The binder covered a largely helical, strongly acidic surface on a DNA binding protein from Wphvirus, where carboxylates lay among a few nonpolar side chains and beside a short, asparagine-rich loop.

The target sequence, which may be one domain of the protein: MIRAEAAKEITIESRLDEKNINLCDVDSHLEYLIKNAAENGKNELKITQDQMKNCEGLFNCCHDRILRNVLRERYESMGYQVRFNRDNRYKLSDLILNWG

The starting design, an 83-residue minibinder: PPASPALRALFRRLLRPYLYKQIKKGKLKPLSEAEIQQIEQELEKKNEKQMKKIEKKKDPKKIIKQLKDKIKRLVKILILILA

Backbone model:
Amino acid sequence: MIRAEAAKEITIESRLDEKNINLCDVDSHLEYLIKNAAENGKNELKITQDQMKNCEGLFNCCHDRILRNVLRERYESMGYQVRFNRDNRYKLSDLILNWG
Amino acid sequence: PPASPALRALFRRLLRPYLYKQIKKGKLKPLSEAEIQQIEQELEKKNEKQMKKIEKKKDPKKIIKQLKDKIKRLVKILILILA
């Protein structure tokens, strides 16, 4: 019998493959933005929904409930505080990565 | 159509050292050469479609990064199944 933990990881892999998401591209995009914010003295990065569209993989991850949690866990393991804010219509409005 | 022989060779060249690394760390049980070859063949076959998608990117550094990241996720699943 397959364990639930293994089934969860298979689901994540299947969704990444189906949506053609390259997590390495997402990491590179966020790293660039984080470094820029840090060089300007900020301790957080706020990415609006329109800005998410600049990286297809990021946009697709943020608009999938399971993959949002993958991003959260990935960047929390790197030391960031991760928040997904919604507007008054419950539509995703922002991704926030905070390091300070 | 299958992914190019070059990409399949690269996949195997990245996969096998990573498998040995996980065995050395104790995260994966010791495996015979035959078992390792079977795992390599199964993972290569299961990922043929995704390897073709990776191949289209053309940037060698991005291809290697993506294959390494893919290998880590596939081996994590293998470890969880074999646990």

Helix 3 of the binder made most of the contacts. Its C-terminal end lay over target E5, A6 and E9, its middle faced E13 and D17, and its N-terminal end reached N22 and C24. Binder helix 2 added contacts at target D17 and D25. All structures and effects on binding described here were computational predictions, not measurements.

## P1N

The first mutant replaced the binder's N-terminal proline, a loop residue with no lasting contact with the target. In silico, it performed on a par with the starting design. The asparagine found no partner either, which probably explains the indifference, and the proline stayed.

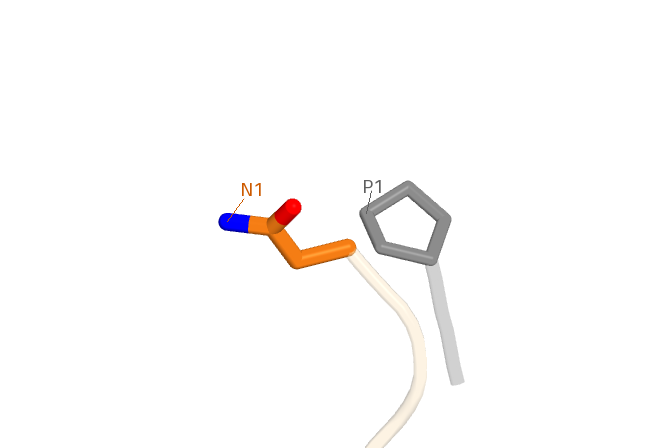
P1N with the old binder laid onto the new pose, the old side chain gray and the new one orange; target residues, blue in other close-ups, are too distant to appear. Only one of the repeated predictions is pictured each time, with dashes for its possible hydrogen bonds; the text follows the consensus of the predictions, so the two can differ.

## Q50Y

Binder Q50, on helix 2, rested against target D17 and was exchanged for tyrosine. This mutant matched the starting design in silico and was not kept. The ring only grazed D17, so its extra surface apparently went unused.

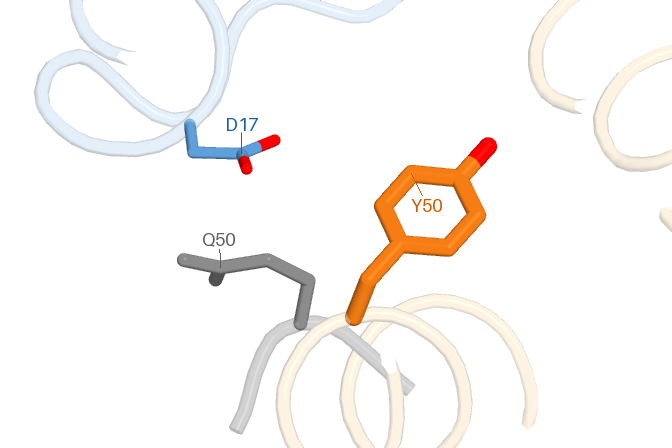
Q50Y beside target D17.

## Q50W/I77M/L80N

Here binder Q50, next to target D17, became tryptophan. On helix 3, I77, which lay against target E9, I10 and E13, became methionine, and L80, over target E5, A6 and E9, became asparagine. The mutant underperformed the starting design by a wide margin in silico and could not be placed confidently on the target. Disturbing the aliphatic packing of helix 3 is a plausible cause, but the three effects could not be separated.

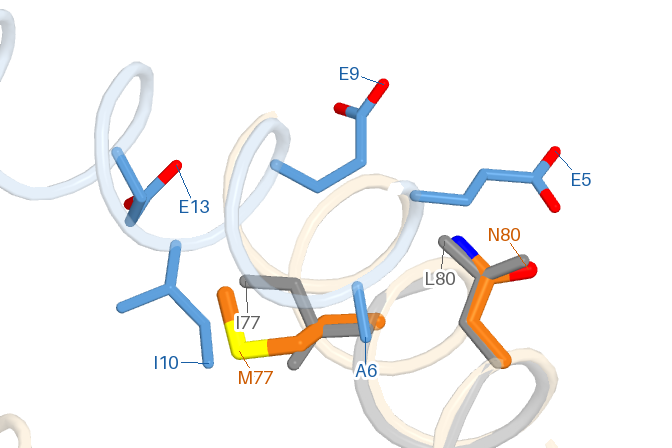
L80N and I77M, with the mutant laid onto the earlier design's pose, near target E5, A6, E9, I10 and E13.

## K53R

Binder K53, on helix 2, only brushed target D17 and N20. With arginine there, the mutant outperformed the starting design in silico and became the best design so far. R53 hydrogen-bonded to the backbone of D17 and lay against N20. Since the charge was unchanged, the gain probably came from the reach and hydrogen-bonding geometry of the guanidinium group.

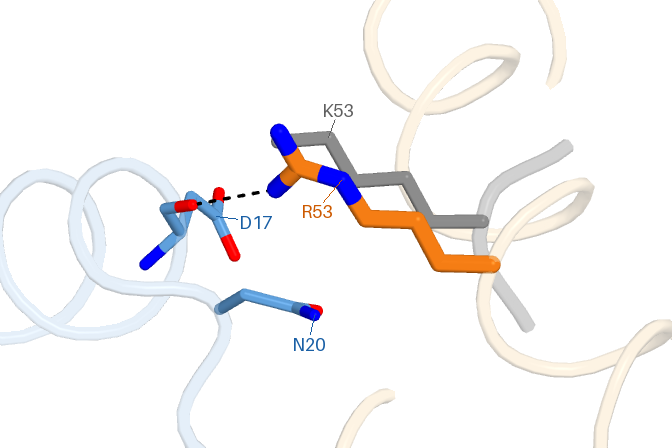
K53R with target D17 and N20.

## K62R

The same exchange was made at binder K62, a helix 3 lysine with no persistent target contact. In silico it outperformed the best design so far, and it was carried forward with K53R. R62 formed a salt bridge with target D25, suggesting that the slightly longer side chain could hold a carboxylate that lysine had not.

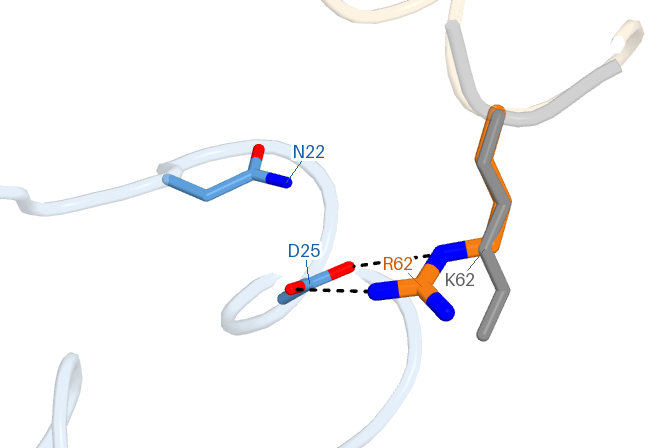
K62R with target N22 and D25.

## Q66E

Binder Q66, on helix 3, lay against target N22 and hydrogen-bonded to it. Glutamate, similar in shape but negatively charged, underperformed in silico and was dropped. E66 kept both interactions with N22 and also touched target C24, as did binder K65. Its carboxylate, however, sat close to target D25, and that repulsion probably outweighed the added packing.

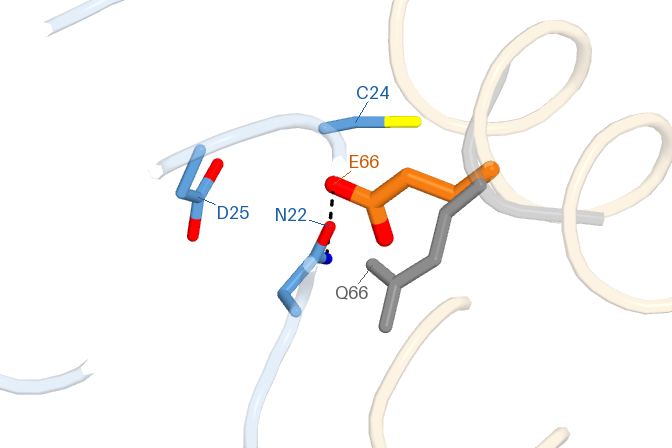
Q66E with target N22, C24 and D25.

## R53N

Binder R53, which bonded to the backbone of target D17 and leaned on N20, was shortened to asparagine. The result was a draw in silico, so arginine remained. N53 both packed against and hydrogen-bonded to target N20. This position apparently had more use for a well-placed hydrogen bond than for a positive charge.

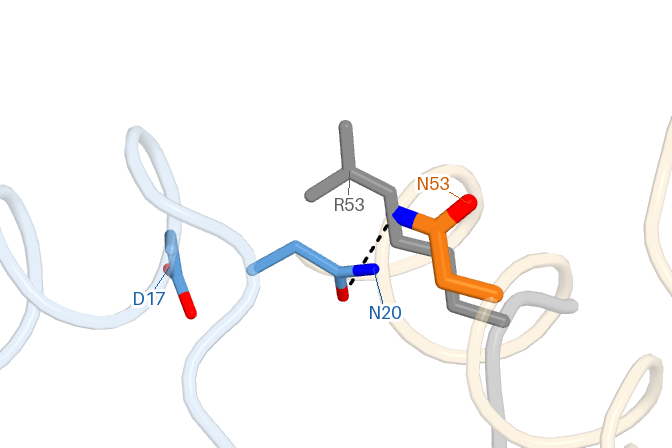
R53N with target D17 and N20.

## K65W/D69Q/L80I

These three mutations all fell on binder helix 3. K65 had only skimmed target C24 and S28, D69 had touched target C24 and formed a salt bridge with target R74, and L80 had covered target E5, A6 and E9. The combination severely underperformed the best design so far in silico, leaving no reliable pose to inspect. The bulk of tryptophan, the loss of the aspartate's charge and the β-branching of isoleucine were all possible causes.

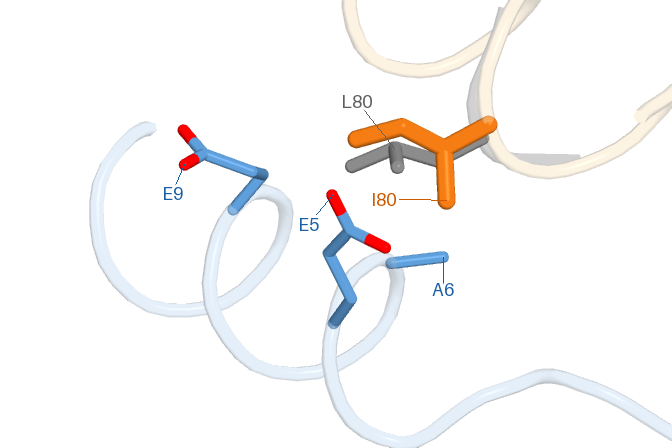
L80I, one of the three mutations, with target E5, A6 and E9.

## D69I

Binder D69 was next changed alone, putting a hydrocarbon side chain where the carboxylate had met target R74 and C24. The mutant underperformed in silico, and aspartate was retained. I69 packed against target L23 and C24 but could not form the salt bridge, the likeliest reason for the decline. Contacts also shifted along the helix: binder K70 settled against target E13 while binder L74 came away from it, and binder R73 paired with target E9.

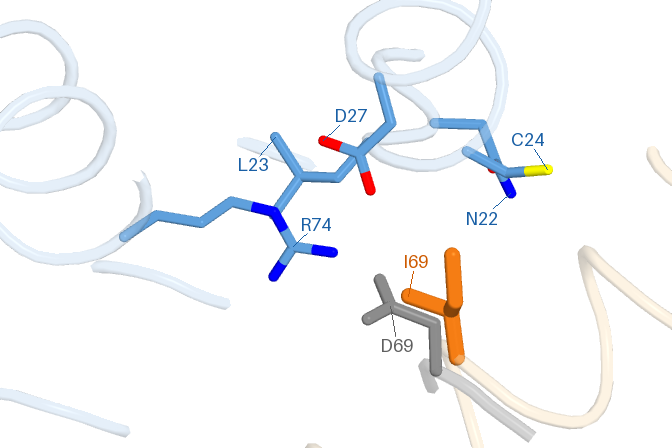
D69I with target N22, L23, C24, D27 and R74.

## L80P

Proline replaced binder L80, which sat on target E5, A6 and E9 near the end of helix 3. In silico, this mutant underperformed the best design so far by a large margin, and its position on the target was uncertain. Proline lacks both a backbone amide hydrogen and the reach of leucine, so it may have distorted the helix as well as removing packing surface.

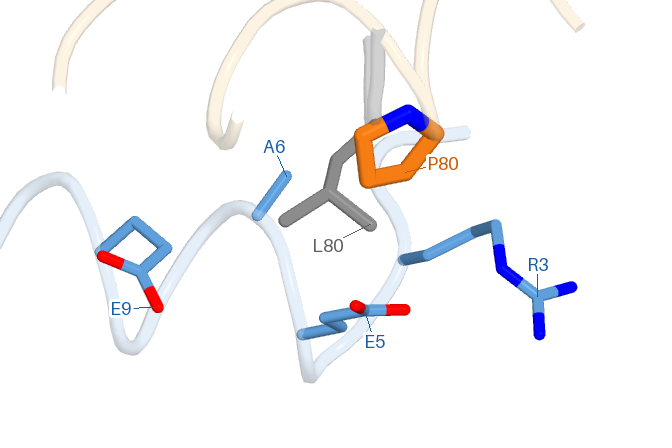
L80P with target R3, E5, A6 and E9.

## K76R

Binder K76, on helix 3, lay along target E9 and formed a salt bridge with it. The arginine mutant underperformed in silico and was set aside. R76 made the same kinds of contact with E9, and binder K65 gained packing against target C24, so the contacts did not explain the result.

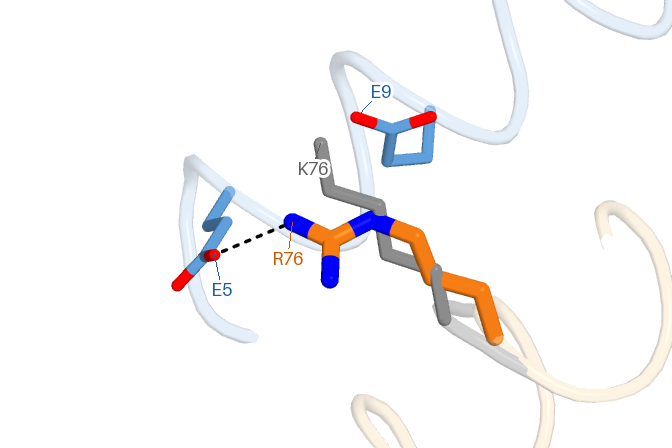
K76R with target E5 and E9.

## Q66F

Phenylalanine took the place of binder Q66, the packing and hydrogen-bonding partner of target N22. The mutant far outperformed the best design so far in silico, and Q66F joined K53R and K62R. The hydrogen bond was gone, but the ring lay against N22, and binder K65 again rested on target C24. A broad, uncharged face probably suited this loop better than an amide did, without the repulsion suspected for glutamate.

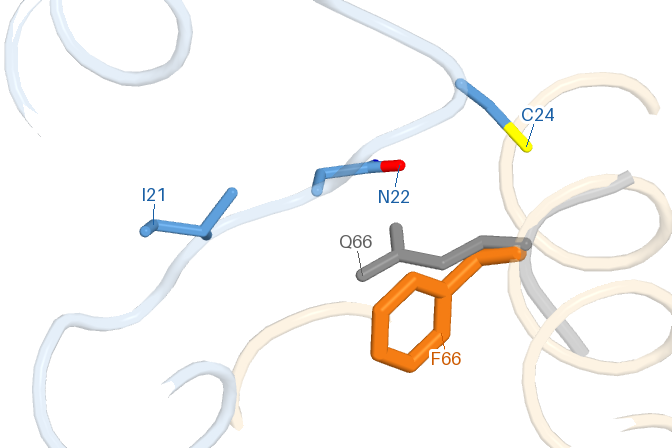
Q66F with target I21, N22 and C24.

## I81L

Near the binder's C terminus, I81 made only glancing contact with target A6. Its isomer leucine came out level with the best design so far in silico and was not adopted. L81 did reach target I2, but this peripheral contact seemed to add little.

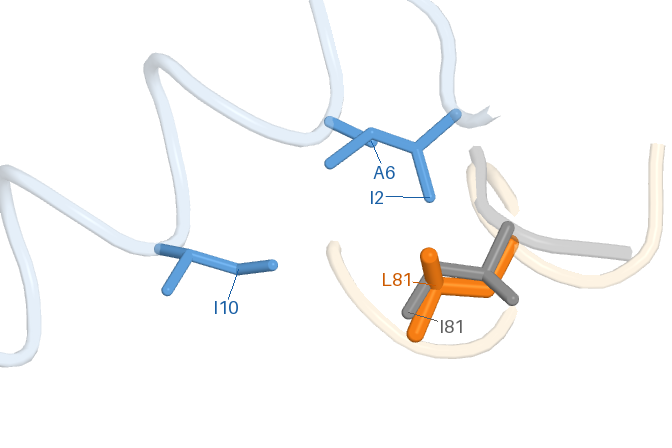
I81L with target I2, A6 and I10.

## P2S/Q41K/I71A

This mutant changed binder P2 in the N-terminal loop, Q41 in helix 2 and I71 in helix 3, none of which consistently touched the target. It underperformed in silico and was discarded. The new residues made no lasting target contacts either, so the interface offered no explanation. Trimming I71 might have loosened the binder's own packing, though that mutation was never tested alone.

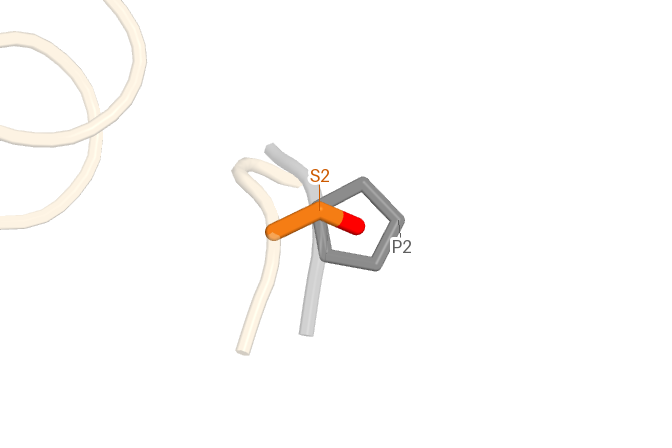
P2S, with no target residue near enough to be drawn.

## M51L/R53Y/K65A

On binder helix 2, M51, which had no regular target partner, became leucine, and R53, by then hydrogen-bonded to target N20 and the D17 backbone, became tyrosine. On helix 3, K65, against target C24, became alanine. Together they outperformed the best design so far in silico, and all three were carried forward. Y53 lay on N20 and hydrogen-bonded to its backbone, A65 still touched C24, and L51 stayed out of the interface. The tyrosine's fit to the loop or alanine's preference for helices may have helped, but no single mutation could be credited.

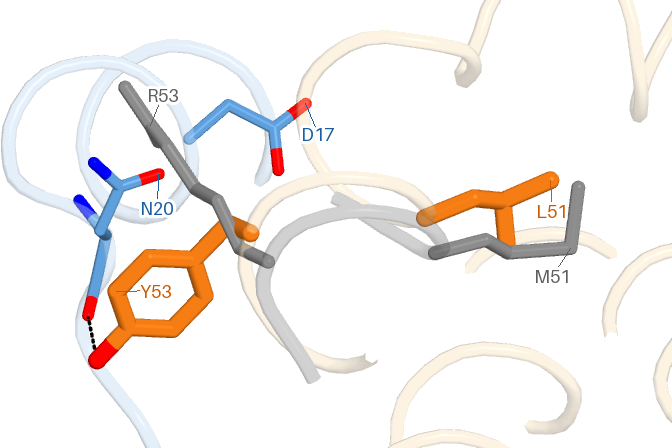
R53Y and M51L with target D17 and N20.

## Y18H

Binder Y18, on helix 1, had no sustained contact with the target. Changing it to histidine made no appreciable difference in silico, and tyrosine stayed. H18 was equally uninvolved, consistent with helix 1 having little direct role in the modelled interface.

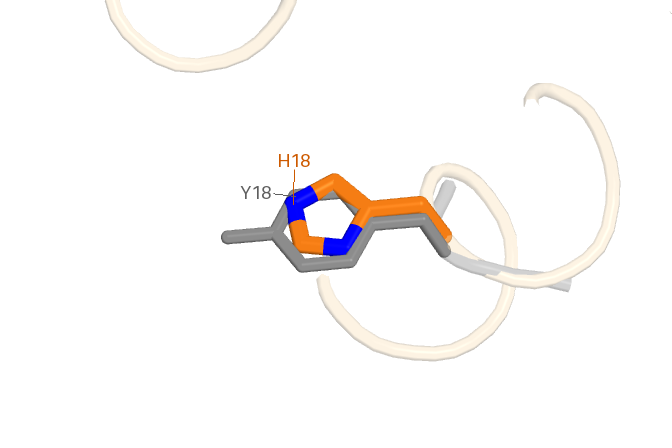
Y18H, with no target residue within drawing distance.

## K70N

Binder K70, in the middle of helix 3, formed salt bridges with target E13 and D17 before its replacement by asparagine. In silico, the mutant greatly underperformed the best design so far. No dependable pose emerged, but a short, neutral amide could not be expected to span those carboxylates or offset their charge as lysine had.

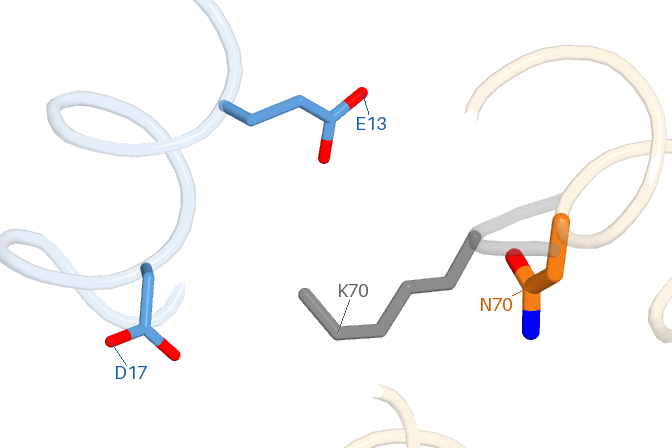
K70N with target E13 and D17.

## N47M

On helix 2, binder N47 lay at the very edge of contact with target D17. Methionine there underperformed in silico and was not retained. M47 found no steady partner, binder Q50 gained hydrogen bonds to target N20 and the D17 backbone, and binder L74 lost its contact with target E13. A small shift in how the helices sat may have been responsible, although these mixed changes gave no clear answer.

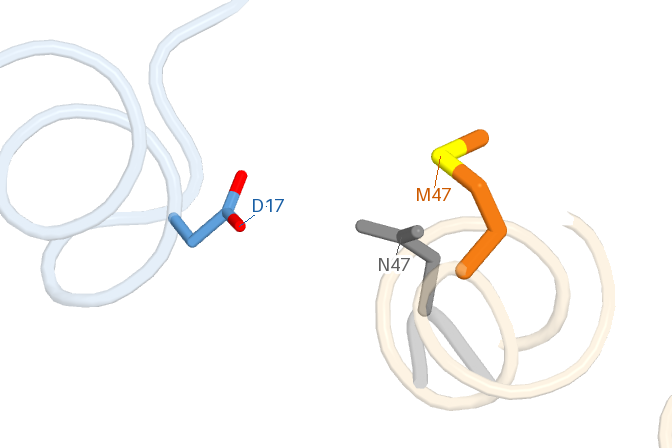
N47M beside target D17.

## I81D

Binder I81, lightly touching target A6, was changed to aspartate. This mutant underperformed the best design so far in silico. D81 only grazed target I2 and A6. Since leucine had been tolerated here, the cost probably came from bringing a negative charge near an acidic surface, or from aspartate's poor fit at the C-terminal end of a helix.

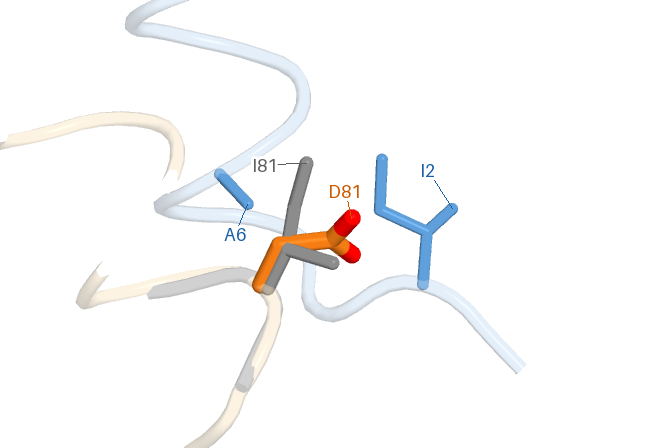
I81D with target I2 and A6.

## The best design and what the target wanted

The best design overall carried M51L/K53Y/K62R/K65A/Q66F. It far outperformed the starting design in silico, and its interface was predicted with confidence.

Its sequence: PPASPALRALFRRLLRPYLYKQIKKGKLKPLSEAEIQQIEQELEKKNEKQLKYIEKKKDPKRIIAFLKDKIKRLVKILILILA

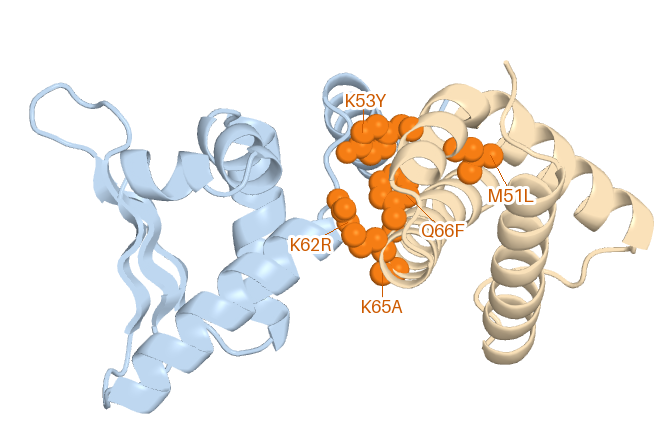
The whole final complex, with the target pale blue, the binder pale orange and the side chains that differ from the start as orange spheres.

The predictions favored a helix that answered the target's charges one by one: binder K70 to target E13 and D17, R73 to E13, K76 to E9, R62 to D25, and the acidic D69 to target R74. Of the single mutations among these residues, replacing K70 cost the most, while R73 was never varied. The choice of base depended on the site, with arginine preferred at 62 and lysine at 76.

Around these salt bridges, the predictions favored uncharged packing. Phenylalanine at binder position 66, against target N22, gave the clearest gain. Position 53 did well with a side chain that lay on target N20 and made a hydrogen bond nearby, and alanine sufficed at 65. Binder I77 and L80 covered the target helix from E5 to E13, and every mutant that altered L80 fared much worse, although only proline was tested alone. The changes to avoid, by these predictions, were acids at binder positions 66 and 81, loss of charge at 69 or 70, and proline at 80.